# Substitutions in a minibinder against a DUF2185 domain-containing protein

The binder covered a largely hydrophobic helical patch on a bacterial DUF2185 domain-containing protein, together with neighbouring strands and loops bearing charged side chains. It was a minibinder of 80 residues in four helices. All structures and binding outcomes were computational predictions, and none was measured.

Target sequence: MGRRVRAGDRSILDVLLGMDKQFKLGPDDLRPLATGRGGCVATDGIVVDGRLVGVMIREATNRPNDSGWMFEGAGESPEEVTDRSRWGVYDVNTIANYDPAIIEHLDAPPGTVCLRDPSGIIRLPEGAARAFLSRE

Starting binder: MSEREKAYEEIEKEFEKLGLKDAGYAVVDDLLEIPDDKEALEKLQKQLKELYEKNKKSRKAPVILKIIAAVETLLKELSQ

This is the structural model for those sequences.
């Protein structure tokens, strides 16, 4: 099984690959819910399939327009989330339009891991977050 | 305006024509973060040229060409 794509793995080629996708929300559907937060990486489960966010992870970044966030859709299989062709680069605001529940977590520091459960998006305690990242 | 700055502006303009302004900003940020490393830039150049050949007829082609031009500018500056 391949590994999960992270914010630090972003490349120019990933942006170019994302240009061909059939997005669930078009430009006219997007509202300014979380503007000015920079870019992120996210899976097709969200932007093509329209799923809510199931996992969100923040890593440190040196890029001025990079938030460091990575987002996966709820219910995506290990095969889906490790398939690099199913990842793209987007504005954080775009992902917030797919799932506004992420907004309350966007100021969380690098190293943060949040998971979806029936009550919403739950921030993992620091130790659990480290354990999650080392297995993933 | 420097040649590098002109190259970045042209990338942003091409993305904007497609309604992808934020993707354009992301590409320019990545170019700004590329280390001054000739081998890394030459690898990226090869990858971009291969992608261009596969996508000559798509809306991506003009964007890829502008990115290639920016990488060529960066490589030229490293040889000075």
């Amino acid at each position: 099984m391949g590994r999960r794509v992270r914010a630090g793995d972003r490349s120019i080629l990933d942006v170019l690959l994302g240009m061909d996708k059939q997005f669930k929300l078009g430009p006219d559907d997007l509202r300014p819910l979380a503007t000015g937060r920079g870019g992120c990486v996210a899976t097709d489960g969200i932007v093509v399939d329209g799923r809510l966010v199931g996992v969100m992870i923040r890593e440190a970044t040196n890029r001025p327009n990079d938030s460091g966030w990575m987002f996966e859709g709820a219910g995506e299989s290990p095969e889906e989330v490790t398939d690099r062709s199913r990842w793209g680069v987007y504005d954080v605001n775009t992902i917030a339009n797919y799932d506004p529940a992420i907004i309350e977590h966007l100021d969380a520091p690098p190293g943060t891991v949040c998971l979806r459960d029936p009550s919403g998006i739950i921030r993992l305690p620091e130790g659990a977050a480290r354990a999650f990242l080392s297995r993933e | 305006m420097s040649e590098r700055e002109k190259a970045y502006e042209e990338i942003e303009k091409e993305f904007e024509k497609l309604g992808l302004k934020d993707a354009g900003y992301a590409v320019v940020d990545d170019l700004l973060e590329i280390p001054d490393d000739k081998e890394a830039l030459e690898k990226l150049q090869k990858q971009l040229k291969e992608l261009y050949e596969k996508n000559k007829k798509s809306r991506k082609a003009p964007v890829i060409l502008k990115i290639i031009a920016a990488v060529e500018t960066l490589l030229k500056e490293l040889s000075q």

Each variant was made from the running best and compared with it. Residues belong to the binder unless assigned to the target.

## Helices 2 and 3 and the binder's loops

Alanine 23 to proline in helix 2, with glutamine 47 to glutamate in helix 3, reduced predicted binding. Ala23 had grazed target Val15, and Gln47 had rested on target Leu13. The variant could not be placed reliably; proline may have distorted the helix, though the new charge could also have contributed.

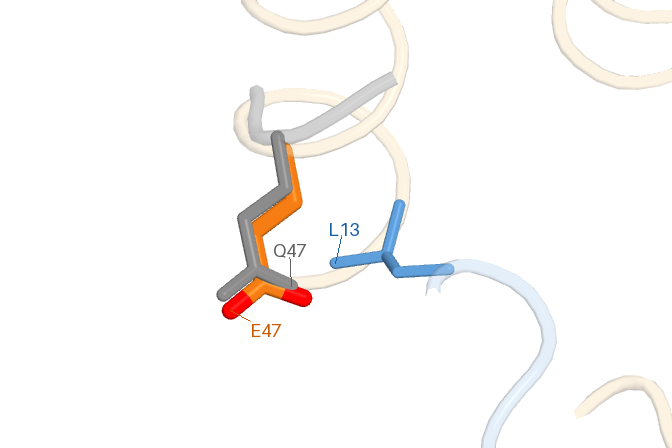
Glutamine 47 to glutamate, overlaid on the earlier pose near target Leu13, with the old side chain gray, the new one orange and the target blue. Throughout, dashed lines are the polar contacts of just the one model drawn; the text follows the consensus of the predictions, so the two can differ.

Leucine 20 to phenylalanine, in the loop before helix 2, and aspartate 30 to isoleucine, within that helix, improved predicted binding, and both were carried forward. Phe20 kept the contact with target Met19 and also reached target Phe23. Ile30 gave up salt bridges to target Arg10 and Arg63, stayed against target Ile12 and added target Ser11. Broader nonpolar packing plausibly outweighed the lost charge pairs.

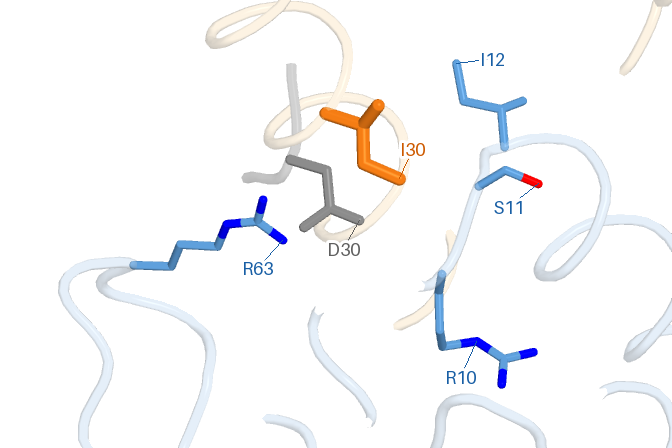
Aspartate 30 to isoleucine, with target Arg10, Ser11, Ile12 and Arg63.

Phenylalanine 20 to lysine, serine 58 to threonine and lysine 60 to arginine were together predicted to weaken binding. Lys20 only brushed target Met19 and Phe23, so lost aromatic packing was a likely cause. Arg60 reproduced lysine's contacts from helix 4, and loop position 58 still had no lasting partner, while Arg59 lost its hydrogen bond to the backbone of target Met19.

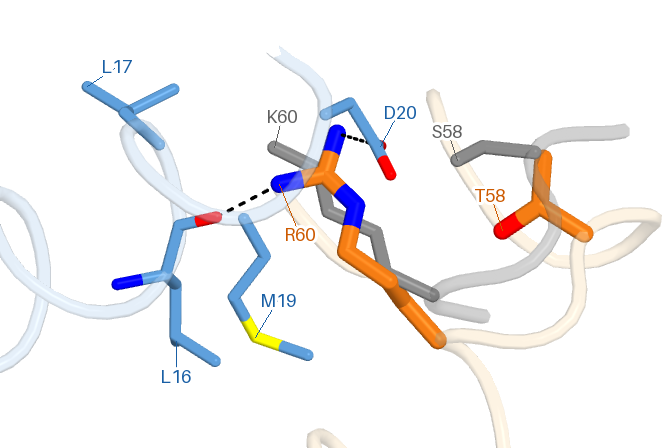
Lysine 60 to arginine and serine 58 to threonine, with target Leu16, Met19 and Asp20.

A variant with phenylalanine 20 to isoleucine and isoleucine 30 to methionine was expected to be a weaker binder. Ile20 held target Met19 but fell short of target Phe23, and Asp22 left target Gly39. The longer Met30 added target Arg10 and Val15, while Asp29 and Glu33 reached target Asn65 and Arg63, respectively. These gains apparently did not compensate.

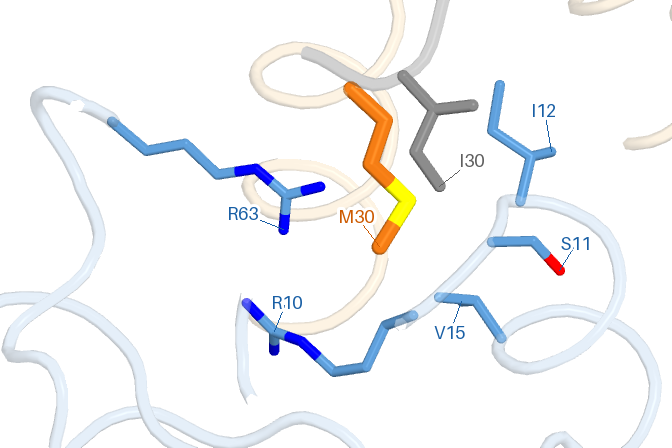
Isoleucine 30 to methionine, with target Arg10, Ser11, Ile12 and Val15.

In helix 2, aspartate 22 to leucine and tyrosine 25 to valine were predicted to destabilize the complex greatly. Asp22 had hydrogen-bonded to the backbone of target Gly39 and lain against target Tyr90 and the like-charged Asp91, while Tyr25 had met target Asn65. No dependable binding geometry emerged, so neither substitution could be singled out.

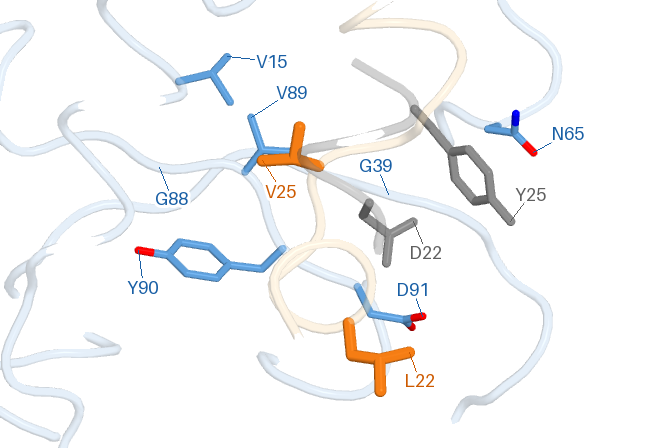
Aspartate 22 to leucine and tyrosine 25 to valine, overlaid on the earlier pose near target Gly39, Asn65 and Asp91.

Predicted binding was reduced by phenylalanine 20 to alanine with alanine 23 to glutamate. Glu23 reached target Val15 and Met19, but the small Ala20 lost target Phe23 and scarcely met target Met19. Asp22 also parted from target Gly39. A carboxylate beside these nonpolar residues was probably a poor exchange for the ring.

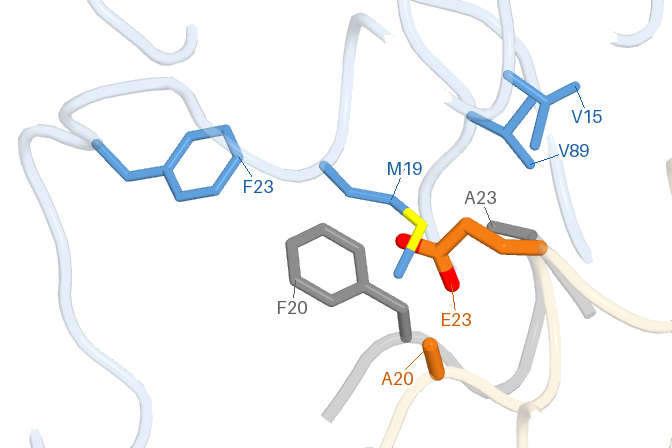
Alanine 23 to glutamate and phenylalanine 20 to alanine, with target Val15, Met19 and Phe23.

## Around target Ile12 and Met19

Aspartate 29 to glutamate and leucine 31 to alanine, both in helix 2, greatly reduced predicted binding. Asp29 had touched target Arg63, and Leu31 had covered target Ile12. The new complex was uncertain, but shortening Leu31 may have left a gap in the hydrophobic packing.

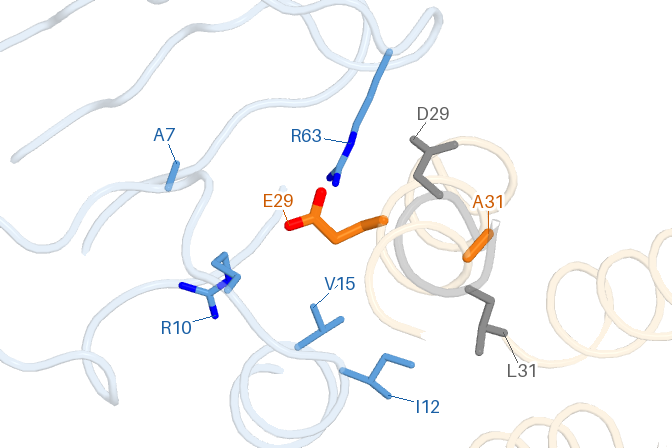
Aspartate 29 to glutamate and leucine 31 to alanine, overlaid on the earlier pose near target Ile12 and Arg63.

With phenylalanine 15 to leucine in helix 1 and asparagine 55 to glutamine in a loop, the design was expected to be a much weaker binder. Its position on the target was unresolved. Phe15 had leaned on target Met19, whereas Asn55 had no persistent contact, making the lost ring the likelier cause.

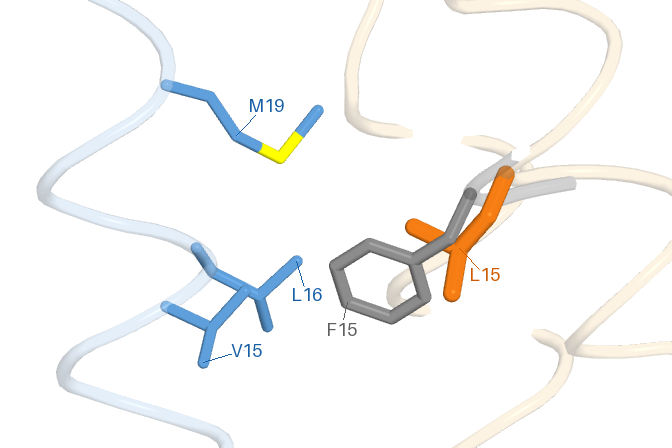
Phenylalanine 15 to leucine, with target Val15, Leu16 and Met19.

Aspartate 29 to serine, paired with leucine 44 to tyrosine in helix 3, was predicted to weaken binding. Tyr44 met target Ile12 more fully than leucine had, but Ser29 left target Arg63 and only skimmed target Asn65. Asp22 and Tyr25 lost target Gly39 and Asn65, respectively, suggesting that helix 2 had shifted.

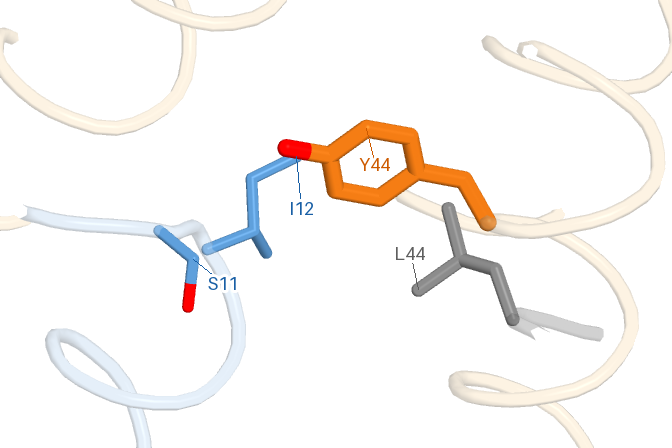
Leucine 44 to tyrosine, with target Ser11 and Ile12.

Phenylalanine 20 to valine and leucine 31 to arginine were predicted to destabilize the complex severely. The original residues had covered target Met19, Phe23 and Ile12. No reliable arrangement was found, but valine offers less surface than phenylalanine, and arginine probably brought charge into a nonpolar contact.

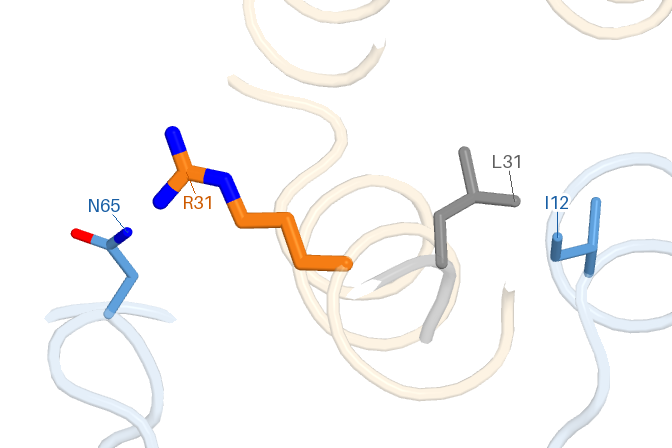
Leucine 31 to arginine, overlaid on the earlier pose with target Ile12 and Asn65.

## The surface around target Asp91 and Asp20

Aspartate 22 to alanine and tyrosine 25 to glutamate greatly improved predicted binding, and this variant became the running best. Ala22 lost target Gly39 but stayed against target Tyr90 and Asp91, hydrogen-bonding to the latter through its own backbone. Glu25 retained target Asn65, Phe20 gained target Tyr90, and Ala26 left target Val89. Relief of repulsion from target Asp91 may have helped. However, the earlier leucine had also removed that charge, so small size at position 22 or the choice of residue at 25 probably mattered too.

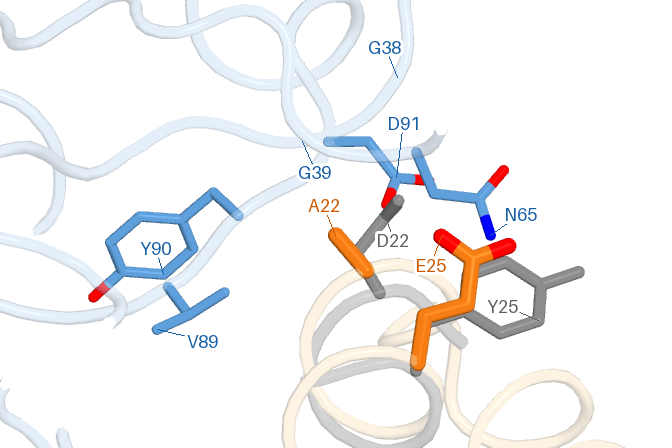
Aspartate 22 to alanine and tyrosine 25 to glutamate, with target Gly39, Asn65, Tyr90 and Asp91.

Asparagine 55 to serine, arginine 59 to glutamine and lysine 60 to glutamate, around the start of helix 4, were predicted to strengthen binding and were all kept. Ser55 lost a marginal contact with target Asp20, and Gln59 preserved the hydrogen bond to the backbone of target Met19. Glu60 still lay against target Met19 and Asp20, but lost the hydrogen bond to the backbone of target Leu16 and replaced a salt bridge to target Asp20 with a like-charge approach. These local changes did not explain the gain. Elsewhere, Phe15 left target Val15 and Ala22 left target Tyr90, while the Lys21 backbone bonded to target Asp91 and Val63 reached target Met19, perhaps reflecting a better overall fit.

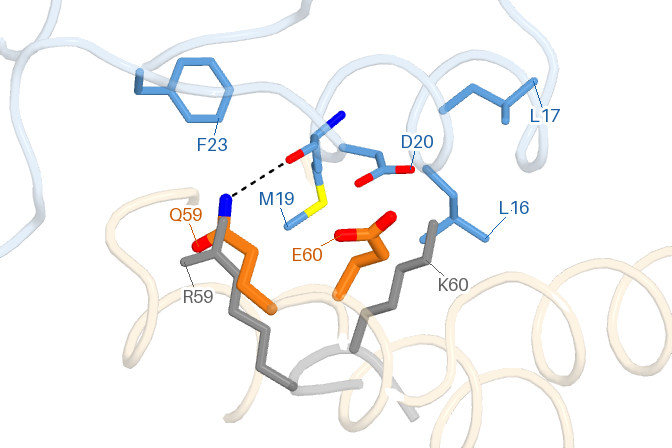
Lysine 60 to glutamate and arginine 59 to glutamine, with target Leu16, Met19 and Asp20.

Phenylalanine 15 to tyrosine with phenylalanine 20 to tryptophan sharply reduced predicted binding. Both new rings still met target Met19, and Trp20 kept target Phe23 while exchanging target Tyr90 for Gly18. Ala22 regained target Tyr90, but Lys21 lost its bond to target Asp91 and Glu60 its packing against target Asp20. The larger, more polar rings may have displaced the binder.

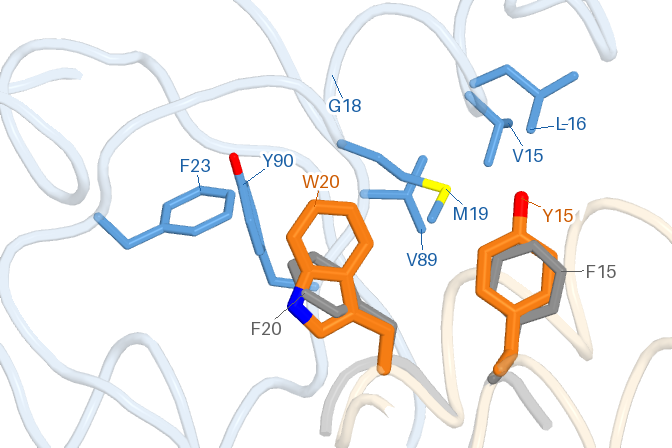
Phenylalanine 20 to tryptophan and phenylalanine 15 to tyrosine, with target Gly18, Met19, Phe23 and Tyr90.

Combining phenylalanine 20 to leucine, lysine 21 to arginine and alanine 23 to glutamate was expected to give a far weaker binder. Phe20 had spanned target Met19, Phe23 and Tyr90, the Lys21 backbone had bonded to target Asp91, and Ala23 had sat against target Val89. The variant's placement was uncertain; loss of the ring and a charge beside valine were plausible causes.

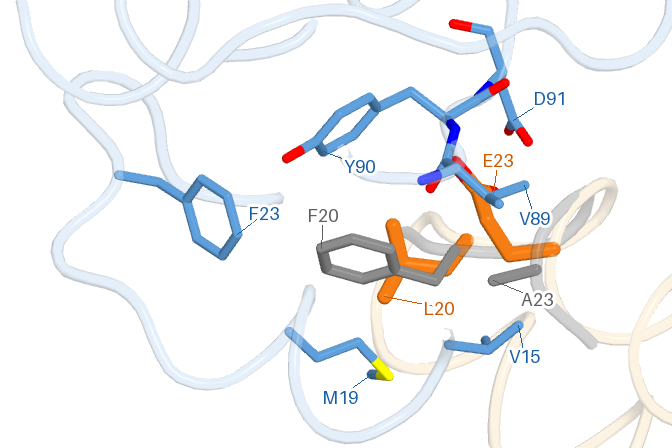
Phenylalanine 20 to leucine and alanine 23 to glutamate, overlaid on the earlier pose near target Met19, Phe23, Val89 and Tyr90.

## The binding face of helices 2 and 4

Valine 27 to leucine and glutamate 33 to glutamine, both in helix 2, were predicted to weaken binding greatly. Val27 had fitted against target Ile12 and Val15, and Glu33 had formed a salt bridge with target Arg63. Without a trustworthy model of the complex, crowding by leucine and loss of the charge pair both remained possible.

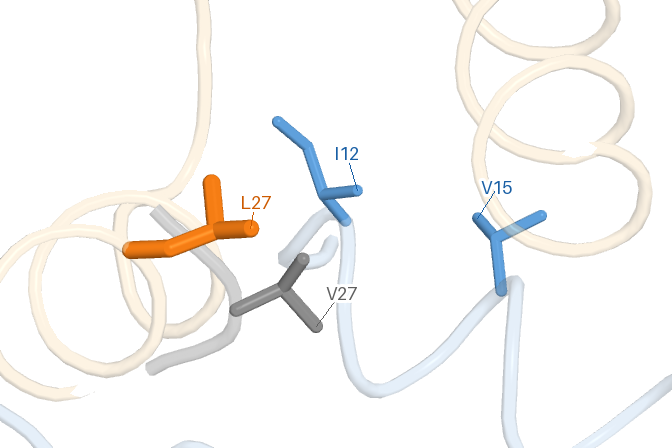
Valine 27 to leucine, with target Ile12 and Val15.

After phenylalanine 20 to lysine, lysine 21 to leucine and aspartate 29 to glutamate, predicted binding was greatly reduced. The substitutions removed the ring beside target Met19, Phe23 and Tyr90, changed a residue whose backbone bonded to target Asp91, and lengthened a salt-bridge partner of target Arg63. No clear binding mode remained to separate these effects.

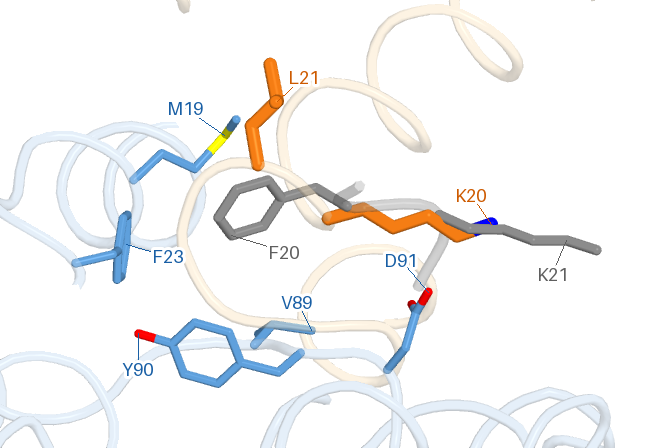
Phenylalanine 20 to lysine and lysine 21 to leucine, overlaid on the earlier pose near target Met19, Phe23, Tyr90 and Asp91.

Lysine 21 to threonine, leucine 31 to isoleucine and isoleucine 64 to glutamine were predicted to destabilize the complex strongly. The original residues had engaged target Asp91, Ile12 and Leu16, respectively. The new contacts could not be assigned, but polar Gln64 in helix 4 probably suited target Leu16 poorly, and added β-branching may have strained helix 2.

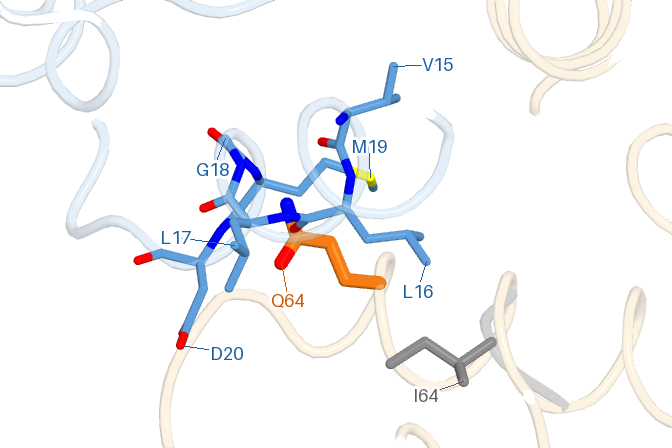
Isoleucine 64 to glutamine, overlaid on the earlier pose near target Val15, Leu16 and Met19.

A variant carrying phenylalanine 20 to tryptophan, valine 27 to histidine and glutamine 59 to valine was expected to be a much weaker binder. It had no well-defined position on the target. Tryptophan may have overfilled the Phe20 site, and histidine put a polar ring where valine had met target Ile12 and Val15. Gln59 had hydrogen-bonded to the backbone of target Met19, which a valine side chain cannot do.

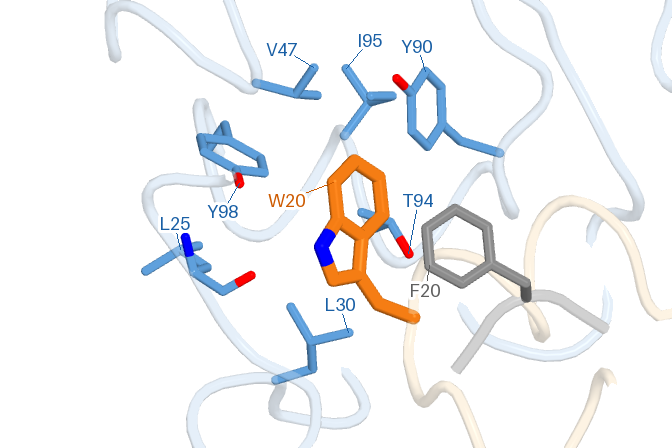
Phenylalanine 20 to tryptophan, overlaid on the earlier pose with target Tyr90, Thr94, Ile95 and Tyr98.

## The complete interface

The best design combined leucine 20 to phenylalanine, aspartate 22 to alanine, tyrosine 25 to glutamate, aspartate 30 to isoleucine, asparagine 55 to serine, arginine 59 to glutamine and lysine 60 to glutamate. Its interface was modelled with confidence, and predicted binding was greatly improved over the start.

Final binder: MSEREKAYEEIEKEFEKLGFKAAGEAVVDILLEIPDDKEALEKLQKQLKELYEKSKKSQEAPVILKIIAAVETLLKELSQ

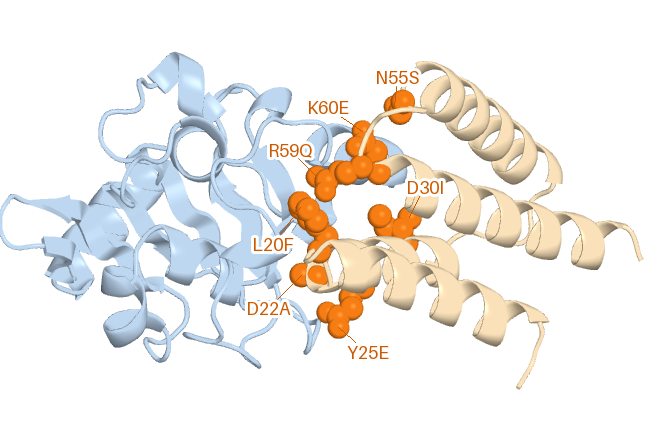
The final complex, with the target pale blue, the binder pale orange and side chains that differ from the start as orange spheres.

The predictions favored hydrophobic cover over the target's helical patch: Val27, Ile30, Leu31 and Ile67 around target Ile12; Leu51, Ile64 and Ile67 on target Leu16; and Phe15, Phe20 and Val63 on target Met19. Phenylalanine at position 20 also reached target Phe23 and Tyr90, and every variant that replaced it was predicted to bind more weakly.

At the edges, the predictions favored a small, neutral residue at 22 together with glutamate at 25, with the backbone of residues 21 and 22 bonding to target Asp91. Acidic Asp29 and Glu33 paired with target Arg63, and polar Gln59 bonded to the backbone of target Met19. The predictions disfavored variants with proline or glutamate at 23, larger side chains at 27, a polar residue at 64, or replacements for Phe15 or Leu31. Because substitutions always came in groups, these single-position preferences remained inferences.